Nanobody designs against a DUF3253 domain-containing protein

The target was a DUF3253 domain-containing protein from Alphaproteobacteria, and the sequence used may be one domain of it. The site was a largely helical surface with adjoining loops.

Target sequence: MDDVTLKELMLEALEKAGGSSLSPSEFGRAAGGDPSGPKPAWRALLRQIERVAIVLESEGVLVALRKGKPVPISEAKGVIRYGPPPRV

Starting nanobody (VHH): EVQLVESGGGVVQPGGSLRLSCAASGSIRNIFAMAWYRQAPGKQRELVALIFSSGITNSADSVKGRFTISRVNAKDTVYLQMNSLRPEDTALYYCYMFFIDGGSGDDYWGQGTLVTVSS

Predicted structure:
Amino acid sequence: MDDVTLKELMLEALEKAGGSSLSPSEFGRAAGGDPSGPKPAWRALLRQIERVAIVLESEGVLVALRKGKPVPISEAKGVIRYGPPPRV
Amino acid sequence: EVQLVESGGGVVQPGGSLRLSCAASGSIRNIFAMAWYRQAPGKQRELVALIFSSGITNSADSVKGRFTISRVNAKDTVYLQMNSLRPEDTALYYCYMFFIDGGSGDDYWGQGTLVTVSS
């Protein structure tokens, strides 16, 4: 799956989540990844999701959340989720 | 309770065609993605084709131009049209569906339908 298609998938998944956030694993499974399948393929998909998430963050259409609070993806440690930006 | 039921598998000659179908039973809402996976003997399970709720599709390179995934709008049914079948396509084919309900994603797997391509 190319980055353009994955980007569209991630935005659509966030829309379907109705304002809630999703984990990187949930995006991976939504994209047809198999966490019980080959580990290199799964890890590569998660890295691709993070790469696209960084692009979406820079465009102001996605935020990373740690314990419910926004954090830059580059500074995030531990468990994160991706969600829509706060309303303006 | 959600259960996925595959059908349409069988034995076919090289160059032949098959159409797989998968229907979800139970009360299902908010299906985000539907897919077909396959597992050949001695190999790991691999994604064959995926379709989102928007209708956007993605297929493995090995089946592009030969297999087409589709869904019927407003139904919990996904199809895989398999054309120009090769012996390498022999596998157990699994239906997969991914649901988003608020802040939670859930996935479901079928039991599989066997496709055998041999002369």
């Amino acid at each position: 799956m190319d980055d353009v298609t994955l980007k569209e998938l991630m935005l659509e998944a966030l829309e379907k989540a109705g304002g809630s956030s999703l984990s990187p694993s949930e995006f991976g499974r939504a994209a047809g990844g198999d966490p019980s399948g080959p580990k290199p393929a799964w890890r590569a998909l998660l890295r691709q999701i993070e790469r696209v998430a960084i692009v979406l963050e820079s465009e102001g259409v996605l935020v990373a959340l740690r314990k419910g609070k926004p954090v830059p993806i580059s500074e995030a440690k531990g468990v994160i989720r991706y969600g829509p930006p706060p309303r303006v | 309770e959600v259960q996925l039921v595959e059908s349409g598998g069988g034995v076919v000659q090289p160059g032949g065609s098959l159409r797989l179908s998968c229907a979800a039973s139970g009360s299902i809402r908010n299906i985000f993605a539907m897919a077909w996976y396959r597992q050949a003997p001695g190999k790991q399970r691999e994604l064959v084709a995926l379709i989102f709720s928007s209708g956007i599709t993605n297929s493995a390179d090995s089946v592009k131009g030969r297999f087409t995934i589709s869904r019927v709008n407003a139904k919990d049914t996904v199809y895989l049209q398999m054309n120009s079948l090769r012996p390498e396509d022999t596998a157990l084919y699994y239906c997969y569906m991914f649901f988003i309900d608020g802040g939670s994603g859930d996935d479901y797997w079928g039991q599989g339908t066997l496709v055998t391509v041999s002369s």

Numbering runs sequentially along each chain and follows no antibody scheme. Every structure and binding effect described here was predicted by computation, and none was measured.

The target's site included a helical stretch from Thr5 to Ala17, another from Glu26 to Ala31, and a loop from Gly32 to Pro38. In the starting model, the nanobody's CDR1 and CDR2 lay mainly against the first stretch, CDR3 reached both, and framework residues met the loop. Each design was made from the running best, initially the starting nanobody, and compared with it. All mutations were in the nanobody.

The first design, p.Ile100Leu in CDR3, underperformed in silico. Ile100 had rested against the target's Ala13, Lys16 and Ala17, and the leucine variant could not be placed reliably on the target. The two side chains are equally large and similarly hydrophobic but branch at different carbons, which suggests that shape mattered on this patch of helix.

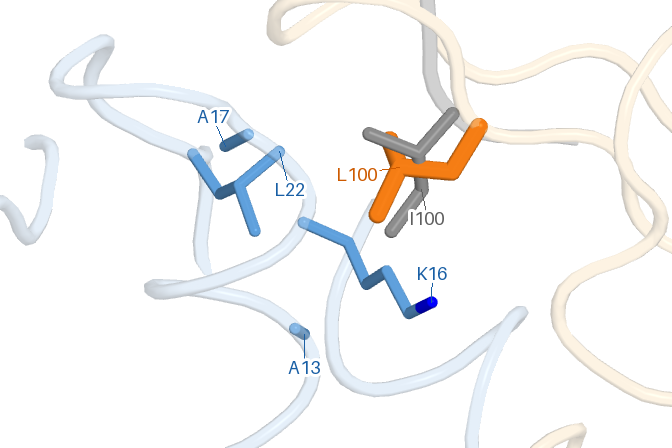
Close-up of p.Ile100Leu near target Ala13, Lys16, Ala17 and Leu22, with the old side chain in gray, the new one in orange and the target's residues in blue. Dashes in these pictures mark polar contacts in a single prediction; the description keeps to bonds found in a majority of the models.

With p.Phe98Gln, also in CDR3, the nanobody was predicted to bind far worse. The phenylalanine ring had lain against target Glu26, Arg29 and Ala30, and no dependable binding mode emerged with glutamine. Although two of those neighbours are charged, their side chains begin with nonpolar carbons, which a flat ring probably covered better than a flexible amide could.

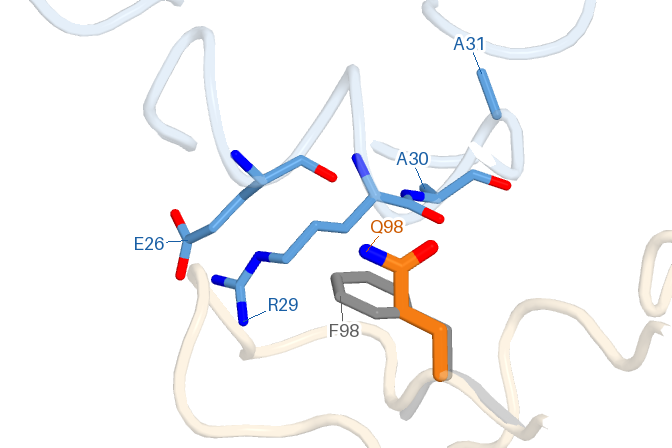
The p.Phe98Gln variant laid onto the earlier design's pose, with target Glu26, Arg29, Ala30 and Ala31.

The CDR3 mutation p.Gly105Arg underperformed by a wide margin in silico. Gly105 had hydrogen-bonded to target Glu26 through its backbone, whereas the arginine variant's position on the target was uncertain. Arginine can pair with glutamate, but here its bulk, or its like charge close to target Arg29, may have outweighed any such benefit.

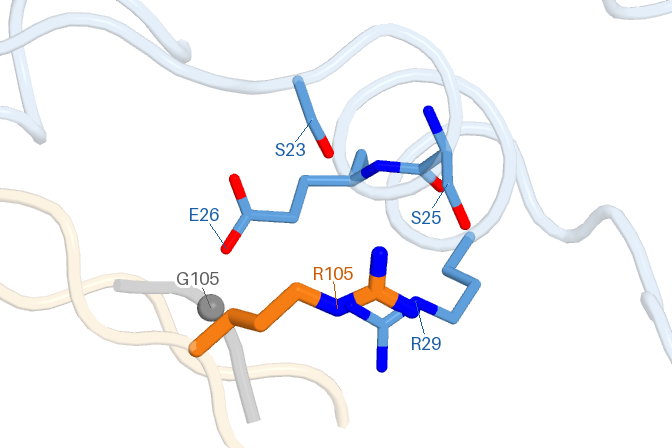
The p.Gly105Arg variant laid onto the earlier design's pose, with target Ser23, Ser25, Glu26 and Arg29.

In CDR1, p.Phe32Tyr was predicted to bind much worse. The nanobody's Phe32 had nestled among target Leu9, Glu12, Ala13, Lys16 and Ala30, bridging the two helical stretches, and the variant yielded no trustworthy complex. Tyrosine adds only a hydroxyl, so the likely explanation is that this recess had neither room nor a partner for a polar group at the ring's tip.

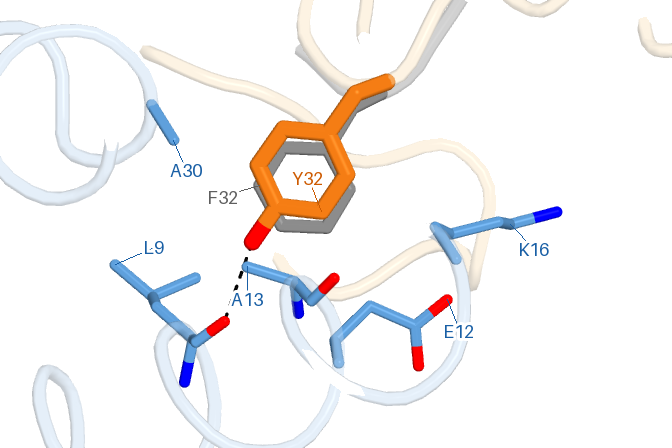
Close-up of p.Phe32Tyr among target Leu9, Glu12, Ala13, Lys16 and Ala30.

The design carrying p.Phe98Val underperformed the running best in silico. The ring's contacts with target Glu26, Arg29 and Ala30 gave way to an arrangement too uncertain to interpret. Valine kept the position hydrophobic but was presumably too short to span the same surface.

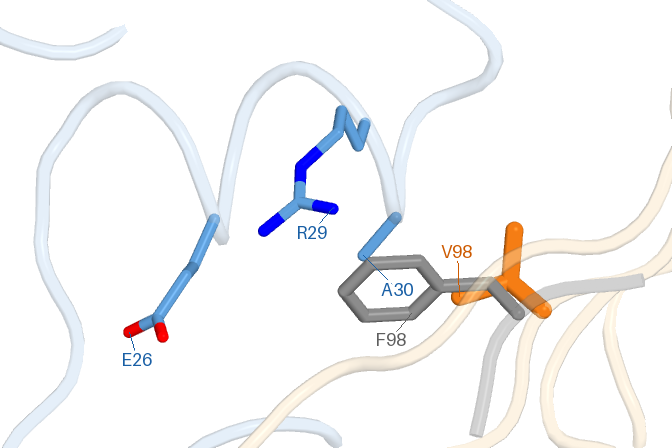
Close-up of p.Phe98Val beside target Glu26, Arg29 and Ala30.

Predicted binding was far worse with p.Phe32Trp. The larger aromatic left the nanobody without a well-defined placement, where phenylalanine had fitted between target Leu9, Ala13, Ala30 and their neighbours. Taken with the tyrosine result, this pointed to a recess with little space to spare.

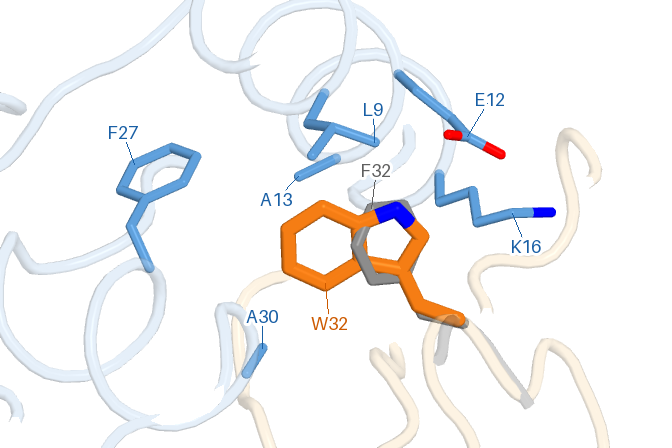
Close-up of p.Phe32Trp among target Leu9, Glu12, Ala13, Lys16, Phe27 and Ala30.

The CDR3 pair p.Phe98Tyr + p.Gly103Met underperformed heavily in silico. Phe98 had covered target Glu26, Arg29 and Ala30, and the backbone of Gly103 had hydrogen-bonded to target Arg81. The double mutant could not be docked with any certainty. Either the added hydroxyl or a long side chain in a glycine-rich loop could have interfered, and the design did not separate them.

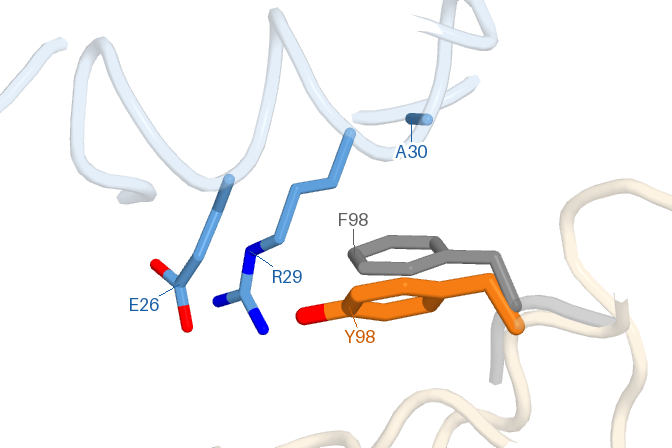
The p.Phe98Tyr mutation beside target Glu26, Arg29 and Ala30, with the variant laid onto the earlier design's pose.

The design with p.Gly105Ser outperformed the running best in silico. Where glycine had reached target Glu26 through its backbone, serine made a side-chain hydrogen bond. Elsewhere in CDR3, Gly102 gained a backbone-to-backbone hydrogen bond with target Lys16, and Gly103 lost its bond to target Arg81. In CDR2, Phe52 exchanged contact with target Met1 for contact with Glu12. A small, neutral donor apparently suited the glutamate without the bulk or charge of arginine, though the surrounding shifts may also have contributed. Ser105 was carried forward in the new running best.

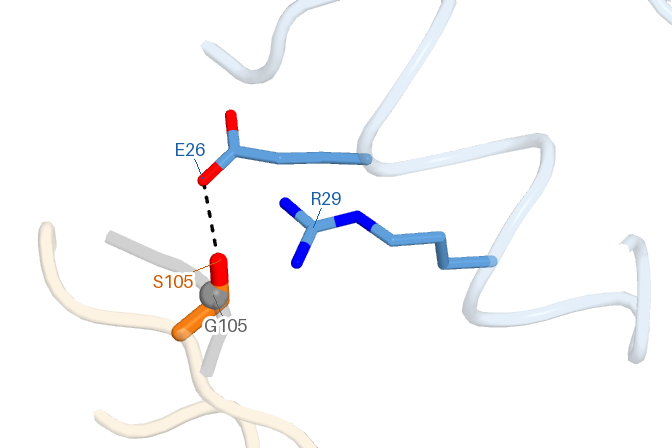
Close-up of p.Gly105Ser beside target Glu26 and Arg29.

Combining p.Asn58His + p.Phe98Tyr gave a design predicted to bind far worse. Asn58 in CDR2 had touched target Met1, and Phe98 had held its place against target Glu26, Arg29 and Ala30, but the variant's contacts could not be established. Tyr98 had now appeared in two poorly performing designs, which made it a suspect, although it had not been tested alone.

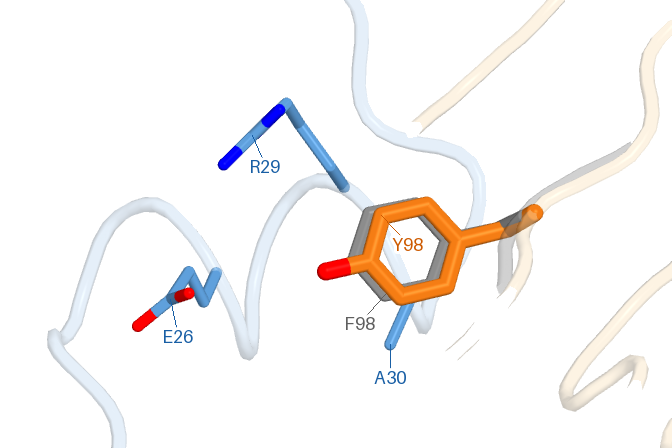
The p.Phe98Tyr mutation near target Glu26, Arg29 and Ala30, with the variant laid onto the earlier design's pose.

The pair p.Ser53Met + p.Gly103Arg underperformed in silico. In the running best, Ser53 of CDR2 hydrogen-bonded to target Glu12, which methionine merely grazed, and Phe52 also lost its contact with that glutamate. Gly103 had brushed target Ala17 and Ser20, while arginine only brushed Ser20. The weakened hold on Glu12 is a plausible cause, but the mutations' separate effects remained unknown.

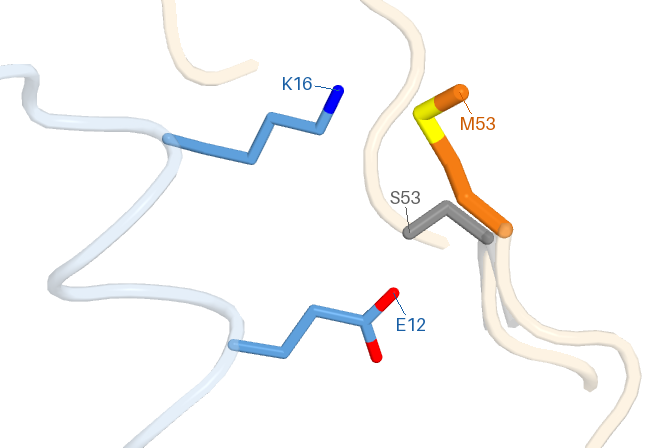
Close-up of p.Ser53Met beside target Glu12 and Lys16.

Predicted binding was much worse for p.Asn58Gln + p.Phe98Arg. The design altered both the contact with target Met1 and the ring lying on target Glu26, Arg29 and Ala30, and it produced no credible complex. A positive charge next to Arg29 may have been unfavorable, though a cost from the longer amide at position 58 could not be excluded.

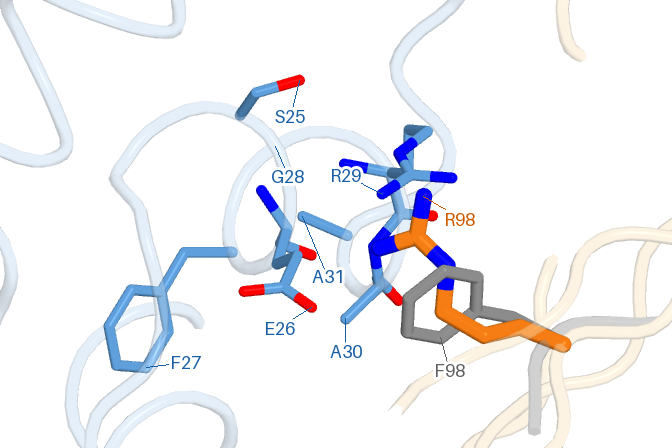
The p.Phe98Arg mutation beside target residues Ser25 to Ala31, with the variant laid onto the earlier design's pose.

In CDR2, p.Ser54Asp underperformed severely in silico. Ser54 had hydrogen-bonded to target Glu12 through both its backbone and its side chain, and the aspartate variant had no reliable placement. Replacing a donor with a carboxylate probably introduced repulsion from Glu12, with target Glu8 also nearby.

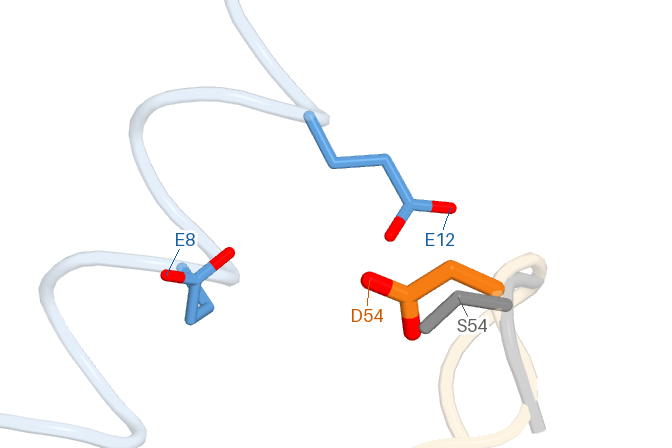
The p.Ser54Asp variant laid onto the earlier design's pose, with target Glu8 and Glu12.

At the same position, p.Ser54Gly was predicted to bind better. Glycine gave up the serine's hydrogen bonds and kept only a faint contact with target Glu12, so the contacts did not explain the gain. One possibility is that glycine let the CDR2 turn adopt a less strained backbone shape. This design, with Gly54 and Ser105, became the running best.

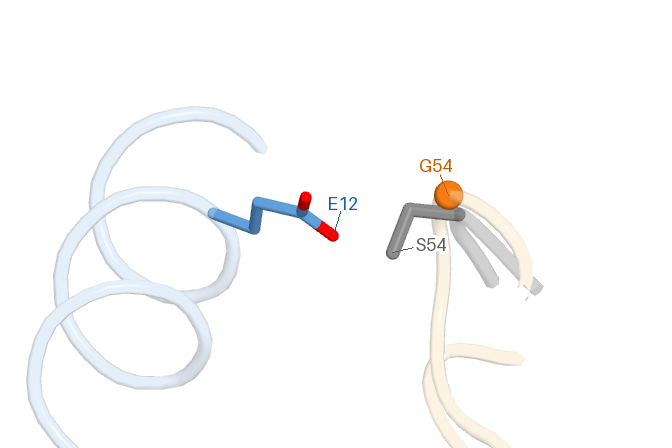
Close-up of p.Ser54Gly beside target Glu12.

The design with p.Gly54Ile underperformed by a large margin in silico. Isoleucine pressed against target Glu12, which glycine had hardly reached, so closer contact was no advantage in itself. A branched hydrophobic group may have shielded the carboxylate from water or strained the turn. Glycine remained the most favorable residue tried here, ahead of serine.

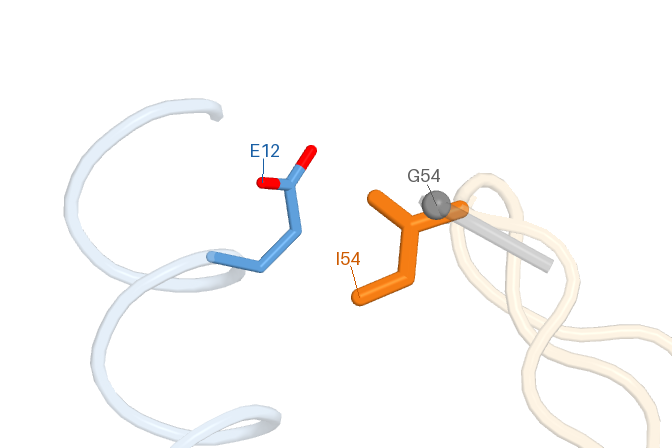
Close-up of p.Gly54Ile beside target Glu12.

With p.Phe32Ala + p.Phe98Tyr, the nanobody was predicted to bind far worse. The two original rings had together covered much of both helical stretches, meeting at target Ala30, and the variant's binding mode was unresolved. Alanine would be expected to leave the recess by target Leu9 and Ala13 largely empty, but the accompanying tyrosine prevented assigning the loss to either mutation.

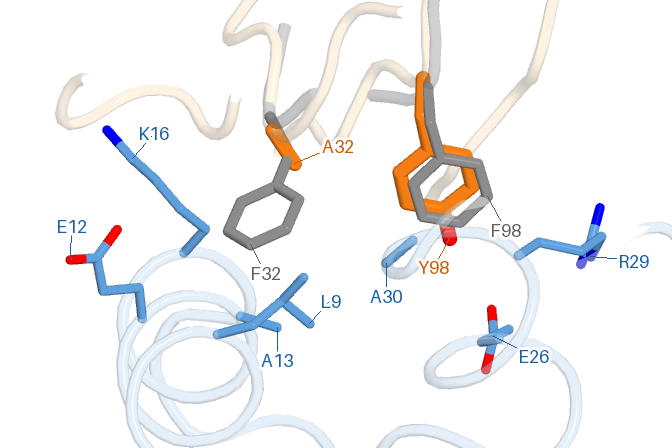
The p.Phe32Ala + p.Phe98Tyr variant laid onto the earlier design's pose, with target Leu9, Glu12, Ala13, Lys16, Glu26, Arg29 and Ala30.

The CDR2 mutation p.Thr57Ile performed about the same as the running best in silico. Neither side chain made a consistent contact with the target, which fits the neutral result. Nearby, the backbone of Gly54 gained a hydrogen bond to target Glu12, while Phe52 lost contact with target Thr5. The mutation was not kept.

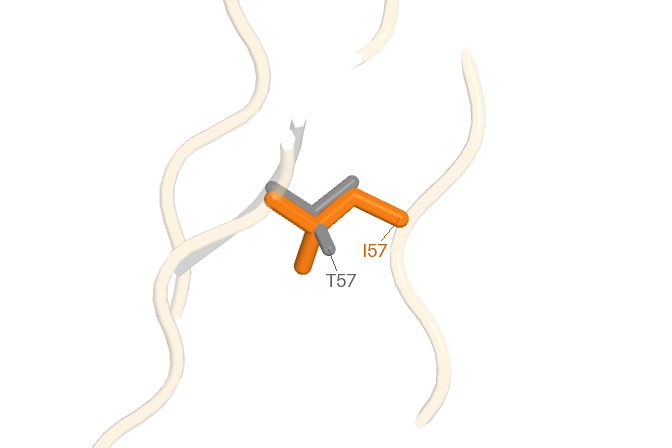
Close-up of p.Thr57Ile, with no target residue close enough to be drawn.

The combination p.Ala33Val + p.Phe52Ser outperformed the running best in silico. In CDR1, valine settled against target Ala30, which alanine had only skimmed. In CDR2, the ring that had lain on target Thr5, Leu9 and Glu12 gave way to a serine that hydrogen-bonded to Glu12. The nanobody's Leu50 gained contact with target Met1 and Ile56 with target Leu9, and the Gly54 backbone bonded to Glu12. Its Tyr96 lost a hydrogen bond to the backbone of target Arg29. Removing the ring may have let CDR2 sit closer while valine filled a gap, but neither mutation was tested alone. Both were carried into the new running best.

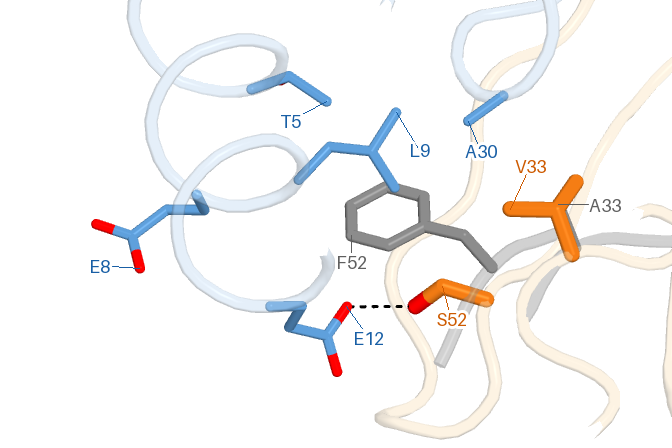
Close-up of p.Ala33Val + p.Phe52Ser with target Thr5, Glu8, Leu9, Glu12 and Ala30.

On that background, p.Phe98Ala was predicted to bind much worse. Of the ring's contacts with target Glu26, Arg29 and Ala30, alanine retained only a slight touch on Arg29. The nanobody's Leu47 also lost contact with target Gly32, and Leu50 with target Met1 and Ala31. A new hydrogen bond from Ser105 to target Arg29 did not compensate. The spread of these losses suggested that Phe98 helped seat the neighbouring parts of the nanobody as well.

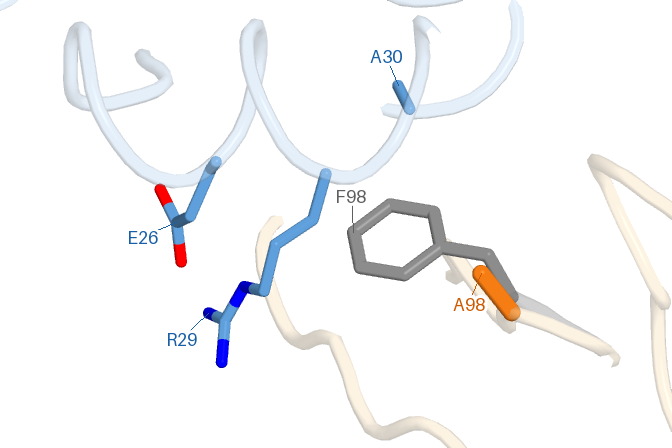
Close-up of p.Phe98Ala beside target Glu26, Arg29 and Ala30.

The best design overall was p.Ala33Val + p.Phe52Ser + p.Ser54Gly + p.Gly105Ser. It was predicted to bind far better than the starting nanobody, and its interface was modelled with confidence.

Final nanobody: EVQLVESGGGVVQPGGSLRLSCAASGSIRNIFVMAWYRQAPGKQRELVALISSGGITNSADSVKGRFTISRVNAKDTVYLQMNSLRPEDTALYYCYMFFIDGGSSDDYWGQGTLVTVSS

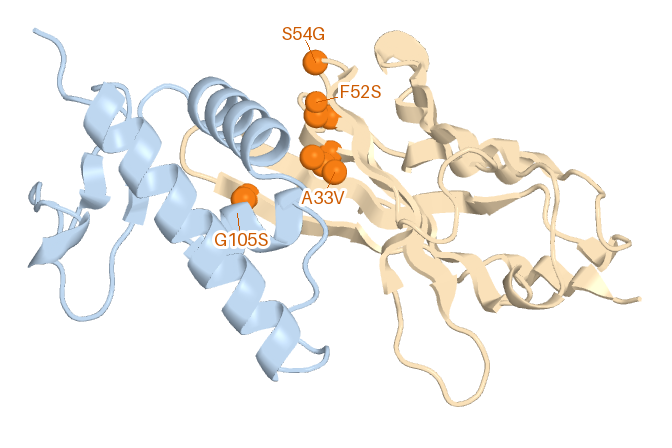
The whole final complex, with the target in pale blue, the nanobody in pale orange and the side chains that differ from the start as orange spheres.

The predictions favored a closely fitted hydrophobic centre on this target. That meant phenylalanine at nanobody position 32, between the helical stretches, phenylalanine at 98, over target Glu26, Arg29 and Ala30, and isoleucine at 100, against target Ala13, Lys16, Ala17 and Leu22. Larger aromatics at 32, glutamine or small aliphatic residues at 98, and even leucine at 100 were all disfavored. Tyrosine and arginine at 98 appeared only in poorly performing pairs.

Beside the target's glutamates, the predictions favored small, uncharged residues. Ser105 bonded to target Glu26, while Ser52, introduced together with Val33, and the backbone of Gly54 bonded to target Glu12. Acidic or bulky residues at 54 and arginine at 105 were choices to avoid. The final model also kept salt bridges from nanobody Asp107 to target Arg29 and from nanobody Arg45 to target Asp34, along with the nanobody's Tyr37 against target Gly32. Those positions were never varied, so their importance remained untested. Overall, the predictions favored preserving the central rings and isoleucine and making compact changes around them.